# An antibody Fv against a KTSC domain-containing protein

The target was a KTSC domain-containing protein: MKTRMSAYDPETRSVTVTFSDGTISHKRTVNACLDAEGYFDRKATAERVQEVARGVAVKIAAGVVTNPPKPERKRKAG

The starting Fv, numbered sequentially along each chain, was: VH: QVQLVQSGAEVKKPGASVKVSCKASGYTFTSSYLHWVRQAPGQGLEWMGYIYASDGDTKYNEKFKGKATMTSDTSASTAYMELSSLRSDDTAVYYCARMPFLEQDDNDYWGQGTTVTVSS VL: DIVMTQSPSTLSASVGDRVTITCKASQSISKLLAWYQQKPGKAPKLLISDASSLQSGVPSRFSGSGSGTEFTLTISSLQPDDFATYFCQQYYMIPVTFGQGTKLEIK

All structures and changes in binding described here were computed, and none was checked by experiment.

## The CDR loops facing target Tyr8, Arg4 and Lys27

In round 1, with threonine in place of heavy-chain Asp55, phenylalanine in place of light-chain Tyr92 and arginine in place of light-chain Met93, the predicted hold on the target loosened greatly. Asp55 had formed a salt bridge with target Lys27. Tyr92 had hydrogen-bonded to the backbone of target Tyr8 and Phe40, while Met93 lay against target Tyr8 and Pro10. The variant could not be placed reliably, so the lost charge, missing hydroxyl and disturbed packing were only possible causes. The starting design remained the running best.

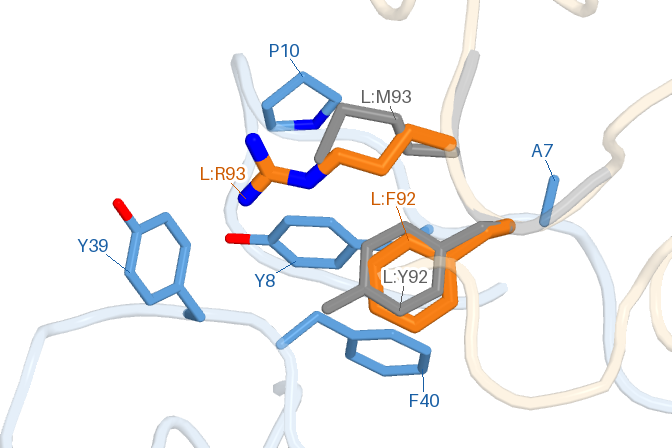
Phenylalanine in place of light-chain Tyr92 and arginine in place of Met93, overlaid on the earlier pose near target Tyr8, Pro10 and Phe40, with old side chains gray, new ones orange and target residues blue. The close-ups each come from a single predicted structure, whose polar contacts are dashed; some don't hold up in repeat predictions, and the text doesn't count them.

For the round 2 variant, with aspartate in place of both heavy-chain Glu103 and light-chain Ser30, the interface was predicted to bind far better. Glu103 had only grazed target Arg4, whereas Asp103 hydrogen-bonded to it through its own backbone. Light-chain Asp30 just reached target Arg42, where serine had made no lasting contact. Heavy-chain Thr30, Ser54 and Lys59 also settled against target Pro71, Pro68 and Asp9, respectively. An added acid near arginine plausibly helped, but neither mutation was tested alone. Both were carried forward.

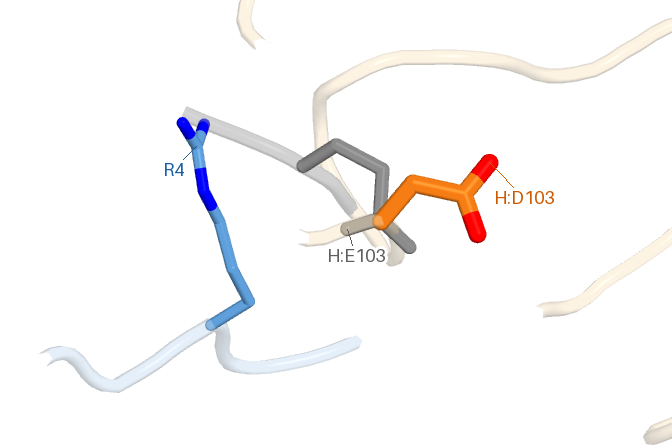
Aspartate in place of heavy-chain Glu103, beside target Arg4.

Round 3 put arginine in place of heavy-chain Tyr52, glutamine in place of heavy-chain Pro100 and valine in place of light-chain Leu32, and expected affinity fell steeply. Tyr52 had rested on target Lys27, Leu32 on target Arg42, and the Pro100 backbone had hydrogen-bonded to target Arg4. No trustworthy pose emerged, although arginine beside Lys27 would be expected to suffer repulsion.

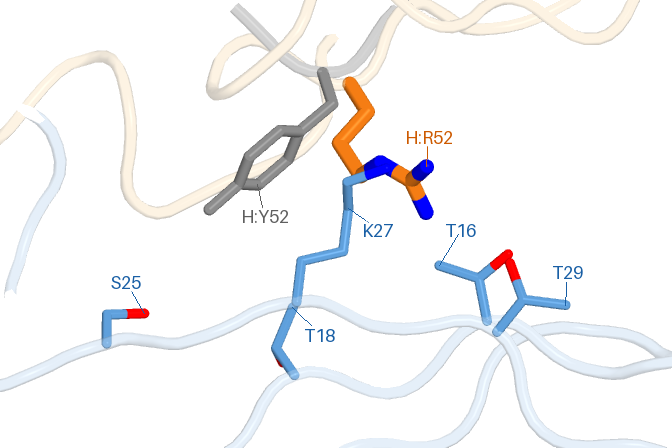
Arginine in place of heavy-chain Tyr52, overlaid on the earlier pose near target Thr16, Thr18 and Lys27.

Round 4 paired arginine in place of heavy-chain Tyr52 with glycine in place of heavy-chain Pro100, and the computed verdict was a large loss. The Fv bound differently, with Arg52 brushing target Ile24 and Gly100 brushing target Val64 and Thr66. The original contacts of both positions were gone. This pair was therefore damaging even with light-chain Leu32 intact, perhaps through charge repulsion, a floppier loop or both.

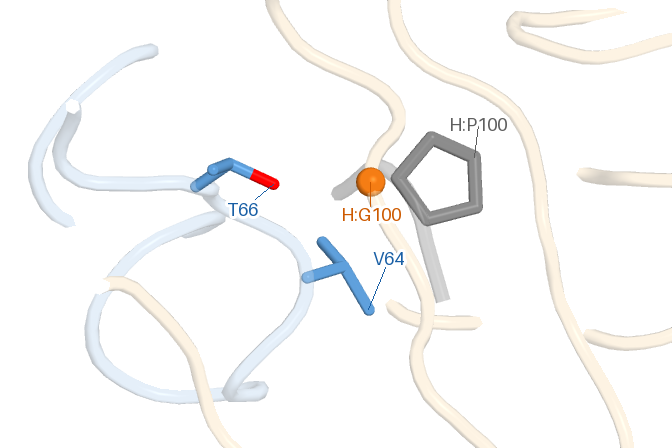
Glycine in place of heavy-chain Pro100 near target Val64 and Thr66, with the old binder overlaid on the new pose.

## Around target Asp9 and the neighbouring surface

In round 5, tyrosine in place of heavy-chain Ser32 and phenylalanine in place of light-chain Ile94 reduced predicted affinity. Heavy-chain position 32 made no stable contact in either form. Phe94 kept isoleucine's backbone hydrogen bond to target Tyr8 and its packing against Asp9, and also reached target Ser6 and Ala7. However, the pose shifted and the heavy-chain packing gained in round 2 disappeared, suggesting that local gains had come at a cost elsewhere.

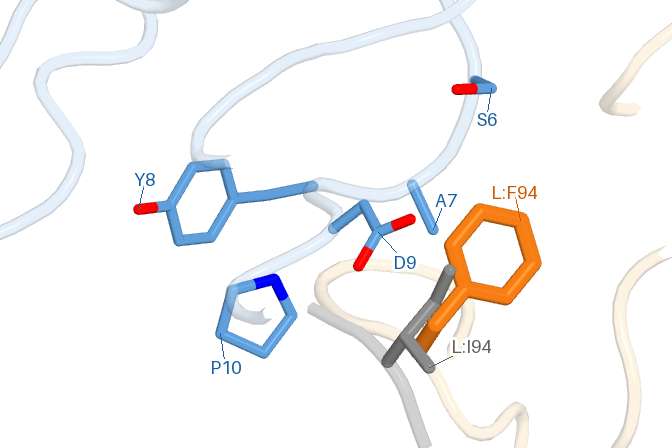
Phenylalanine in place of light-chain Ile94, along target Ser6 to Pro10.

Round 6 looked at aspartate in place of heavy-chain Pro100 and glutamine in place of light-chain Leu32, and the prediction was weaker binding. Asp100 traded the backbone hydrogen bond with target Arg4 for packing and a salt bridge. Gln32 stayed against target Arg42 and added a hydrogen bond. Both looked attractive, but heavy-chain Thr30, Tyr33 and Lys59 lost their packing against target Pro71, Lys27 and Asp9, which may have outweighed them.

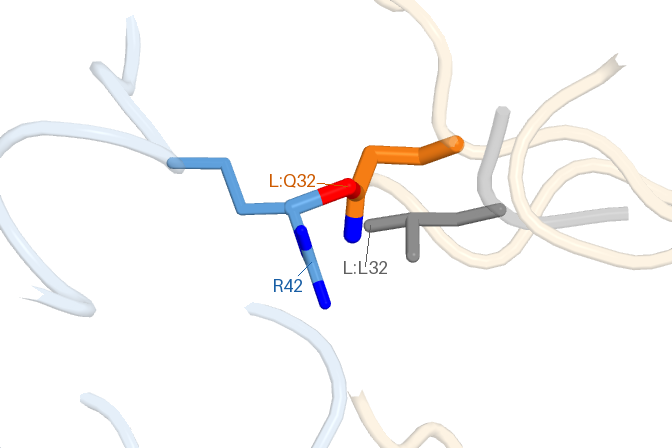
Glutamine in place of light-chain Leu32, beside target Arg42.

With serine in place of heavy-chain Asp57 and arginine in place of light-chain Ile94, the modelled grip slackened sharply in round 7. Asp57 had paired with target Lys27, and Ile94 had held target Tyr8 and Asp9. In a different pose, Ser57 hydrogen-bonded to target Arg54, and Arg94 bridged to target Glu47 and Glu51. These new pairings apparently did not compensate for the original ones.

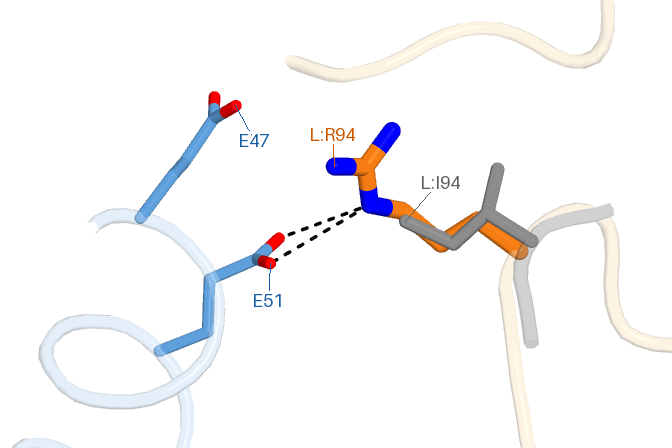
Arginine in place of light-chain Ile94 near target Glu47 and Glu51, with the old binder overlaid on the new pose.

The round 8 variant, with lysine in place of heavy-chain Ser31 and threonine in place of heavy-chain Lys59, was predicted to bind worse. Lys31 firmed up a marginal contact with target Ser25 and hydrogen-bonded to the backbone of target Thr23. The short, neutral Thr59, however, lost the salt bridge to target Asp9 and scarcely reached it. Heavy-chain packing against target Pro68 and Pro71 also went, so several losses could have contributed.

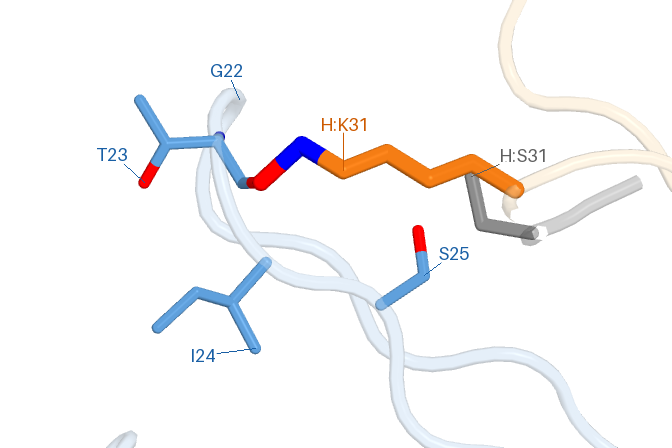
Lysine in place of heavy-chain Ser31, near target Thr23 and Ser25.

When the binder carried alanine in place of heavy-chain Tyr33 and proline in place of light-chain Tyr92, in round 9, its computed affinity fell. The pose changed, and Ala33 kept none of the ring's contact with target Thr16 and Lys27. Pro92 lost target Phe40 and only skimmed Tyr8. Proline has neither an aromatic ring nor a backbone NH, so it probably suited this position poorly. The round 2 design remained the running best.

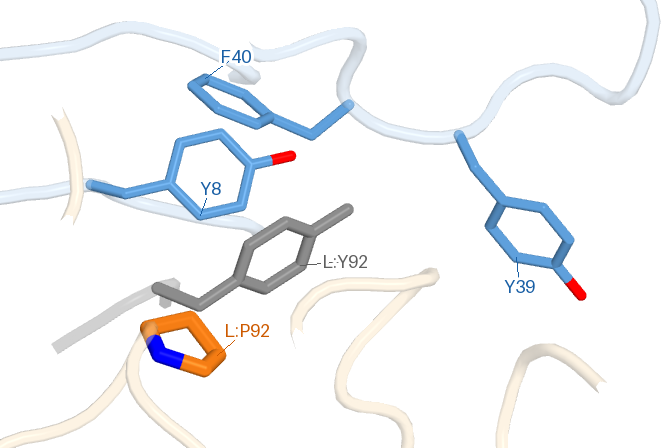
Proline in place of light-chain Tyr92, near target Tyr8, Tyr39 and Phe40.

## CDR-H3 and target Arg42

Round 10 placed three mutations in the heavy chain: glutamate in place of Asp57, serine in place of Phe101 and glutamate in place of Leu102. The predicted verdict was a gain. Glu57 preserved the salt bridge to target Lys27, and Ser101 nestled against target Arg4, which phenylalanine had only grazed. Leu102 had contacted target Ser6 and Thr18, whereas Glu102 lay against target Met5 and formed a salt bridge with Arg42.

Heavy-chain Asp105 also gained a salt bridge to target Lys2, and light-chain Asp30 packed against target Arg42. Better charge matching plausibly outweighed some lost heavy-chain packing and the approach of heavy-chain Arg98 to target Arg4. All three mutations entered the running best, their separate contributions unresolved.

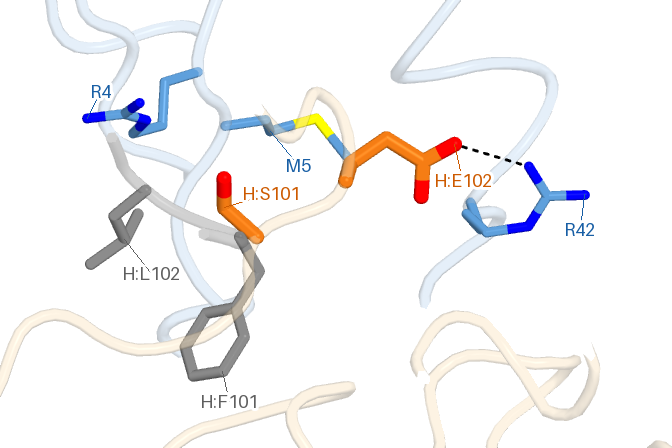
Glutamate in place of heavy-chain Leu102 and serine in place of Phe101 near target Arg4, Met5 and Arg42, with the old binder overlaid on the new pose.

In round 11, lysine in place of heavy-chain Asp103 and aspartate in place of light-chain Leu32 greatly reduced predicted affinity. Asp103 had by now only brushed target Thr3, and lysine found no steady partner. Asp32 kept leucine's packing against target Arg42 and added a salt bridge, but heavy-chain Asp105 lost its bridge to target Lys2. Reversing a charge near the target's basic N-terminal strand may have been costly, as may stripping water from the new aspartate.

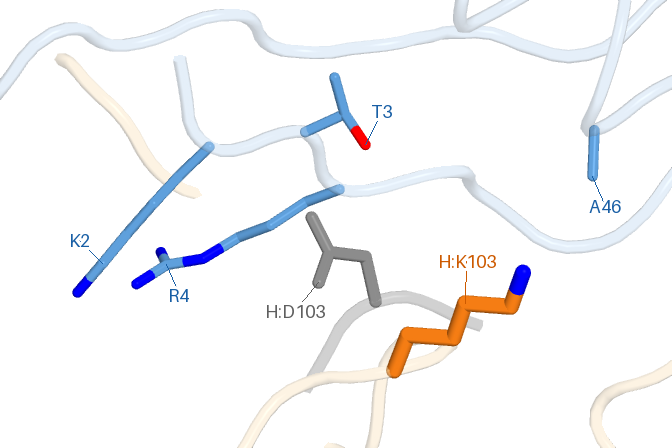
Lysine in place of heavy-chain Asp103, with target Lys2, Thr3 and Arg4.

Round 12 examined histidine in place of heavy-chain Glu102, glycine in place of heavy-chain Asp105 and arginine in place of light-chain Asp30. The prediction was much weaker binding. The salt bridges from Glu102 and Asp30 to target Arg42 vanished, as did that from Asp105 to target Lys2. In a shifted pose, His102 hydrogen-bonded to target Met5, Ala7 and Arg42, and Arg30 paired with target Asp35. These contacts seemed poor substitutes for acids facing a basic surface.

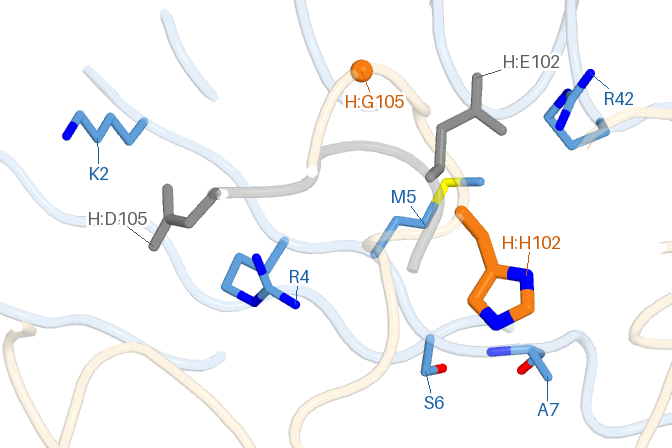
Histidine in place of heavy-chain Glu102 and glycine in place of Asp105, with target Lys2, Met5, Ala7 and Arg42.

## The heavy chain on the target's strands

In round 13, with aspartate in place of heavy-chain Tyr33, glycine in place of heavy-chain Ser54 and tryptophan in place of light-chain Tyr91, the modelled hold loosened. Asp33 lost the packing against target Thr16, and Gly54 lost a faint contact with target Pro68. Trp91 grazed target Ala7, as tyrosine had, and just reached target Arg42. As in round 9, removing the Tyr33 ring was a plausible cause, though not an isolated one.

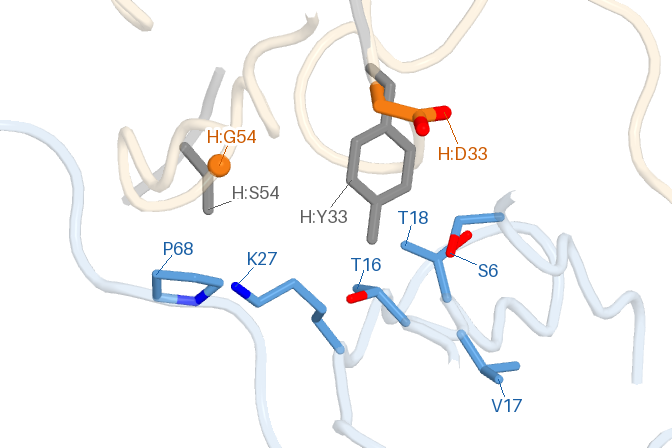
Aspartate in place of heavy-chain Tyr33 and glycine in place of Ser54, with target Thr16, Lys27 and Pro68.

For the round 14 variant, with glutamate in place of heavy-chain Tyr50, aspartate in place of heavy-chain Tyr52 and phenylalanine in place of light-chain Gln27, computed binding was far worse. Asp52 stayed against target Lys27 and added a salt bridge. Glu50, however, lost tyrosine's light contact with target Ser6 and Thr16, and heavy-chain Tyr33 also came off Thr16. Light-chain position 27 still only skimmed target Tyr39. This patch seemed to favor aromatic cover over extra acids.

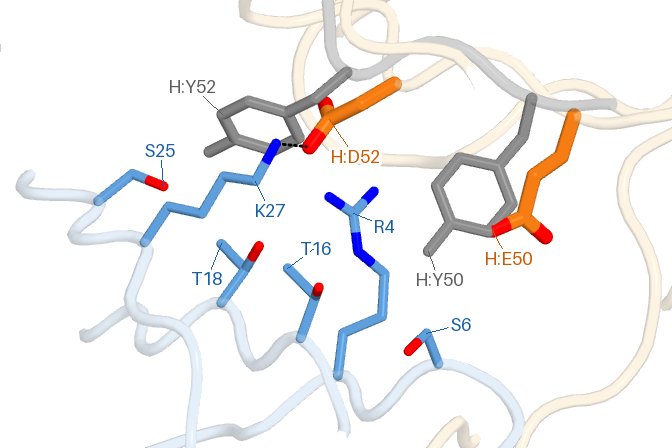
Aspartate in place of heavy-chain Tyr52 and glutamate in place of Tyr50, with target Ser6, Thr16 and Lys27.

In round 15, the heavy chain carried glutamate in place of Asp55, lysine in place of Arg98 and threonine in place of Asp103, and expected affinity fell. Glu55 kept the bridge to target Lys27, and Lys98 left a positive charge beside target Arg4. Thr103 turned a marginal contact into hydrogen bonds with the backbone of target Thr3 and Arg4. These contacts did not explain the decline, but the loss of the bridge from heavy-chain Asp105 to target Lys2 may have.

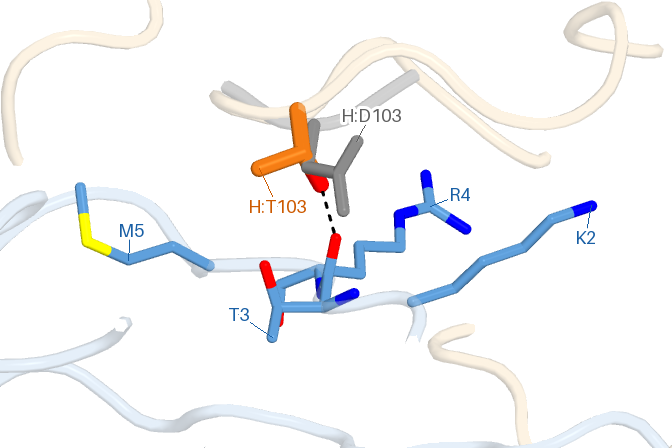
Threonine in place of heavy-chain Asp103, along target Lys2 to Met5.

## The interface as a whole

The best design overall came from round 10: VH: QVQLVQSGAEVKKPGASVKVSCKASGYTFTSSYLHWVRQAPGQGLEWMGYIYASDGETKYNEKFKGKATMTSDTSASTAYMELSSLRSDDTAVYYCARMPSEDQDDNDYWGQGTTVTVSS VL: DIVMTQSPSTLSASVGDRVTITCKASQSIDKLLAWYQQKPGKAPKLLISDASSLQSGVPSRFSGSGSGTEFTLTISSLQPDDFATYFCQQYYMIPVTFGQGTKLEIK

It carried heavy-chain Glu57, Ser101, Glu102 and Asp103 with light-chain Asp30. It was predicted to bind far better than the start, with moderate confidence in the modelled interface.

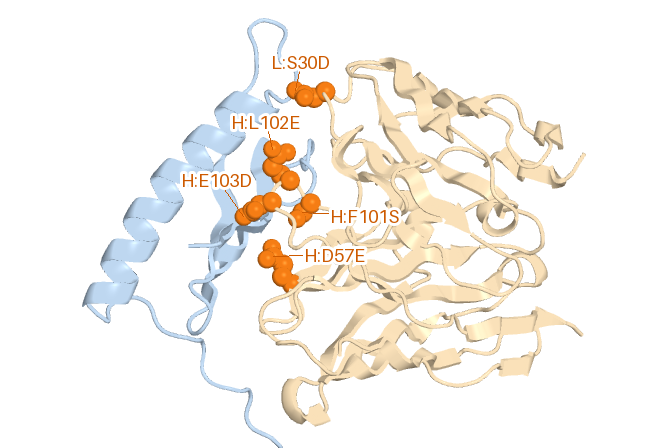
The final complex, with the target pale blue, the binder pale orange and side chains that differ from the start as orange spheres.

The predictions favored acids facing the target's basic residues: heavy-chain Asp55 and Glu57 at Lys27, heavy-chain Glu102 and light-chain Asp30 at Arg42, and heavy-chain Asp105 at Lys2. Nearby in the heavy chain, the best design had a small Ser101 and an acidic Asp103, while its Lys59 supplied the positive partner for target Asp9.

They also favored keeping aromatic and hydrophobic packing. Heavy-chain Tyr33 and Tyr52 covered target Thr16 and Lys27, and light-chain Leu32 supported target Arg42. Light-chain Tyr92, Met93 and Ile94 held the target loop from Tyr8 to Pro10, with Tyr92 and Ile94 providing backbone hydrogen bonds.

Because mutations always came in groups, each single-position preference remained an inference. Together, the predictions argued against adding positive charge near the target's basic residues, replacing the interface tyrosines or heavy-chain Pro100, enlarging light-chain Ile94, and accepting a new local bond at the expense of established contacts elsewhere.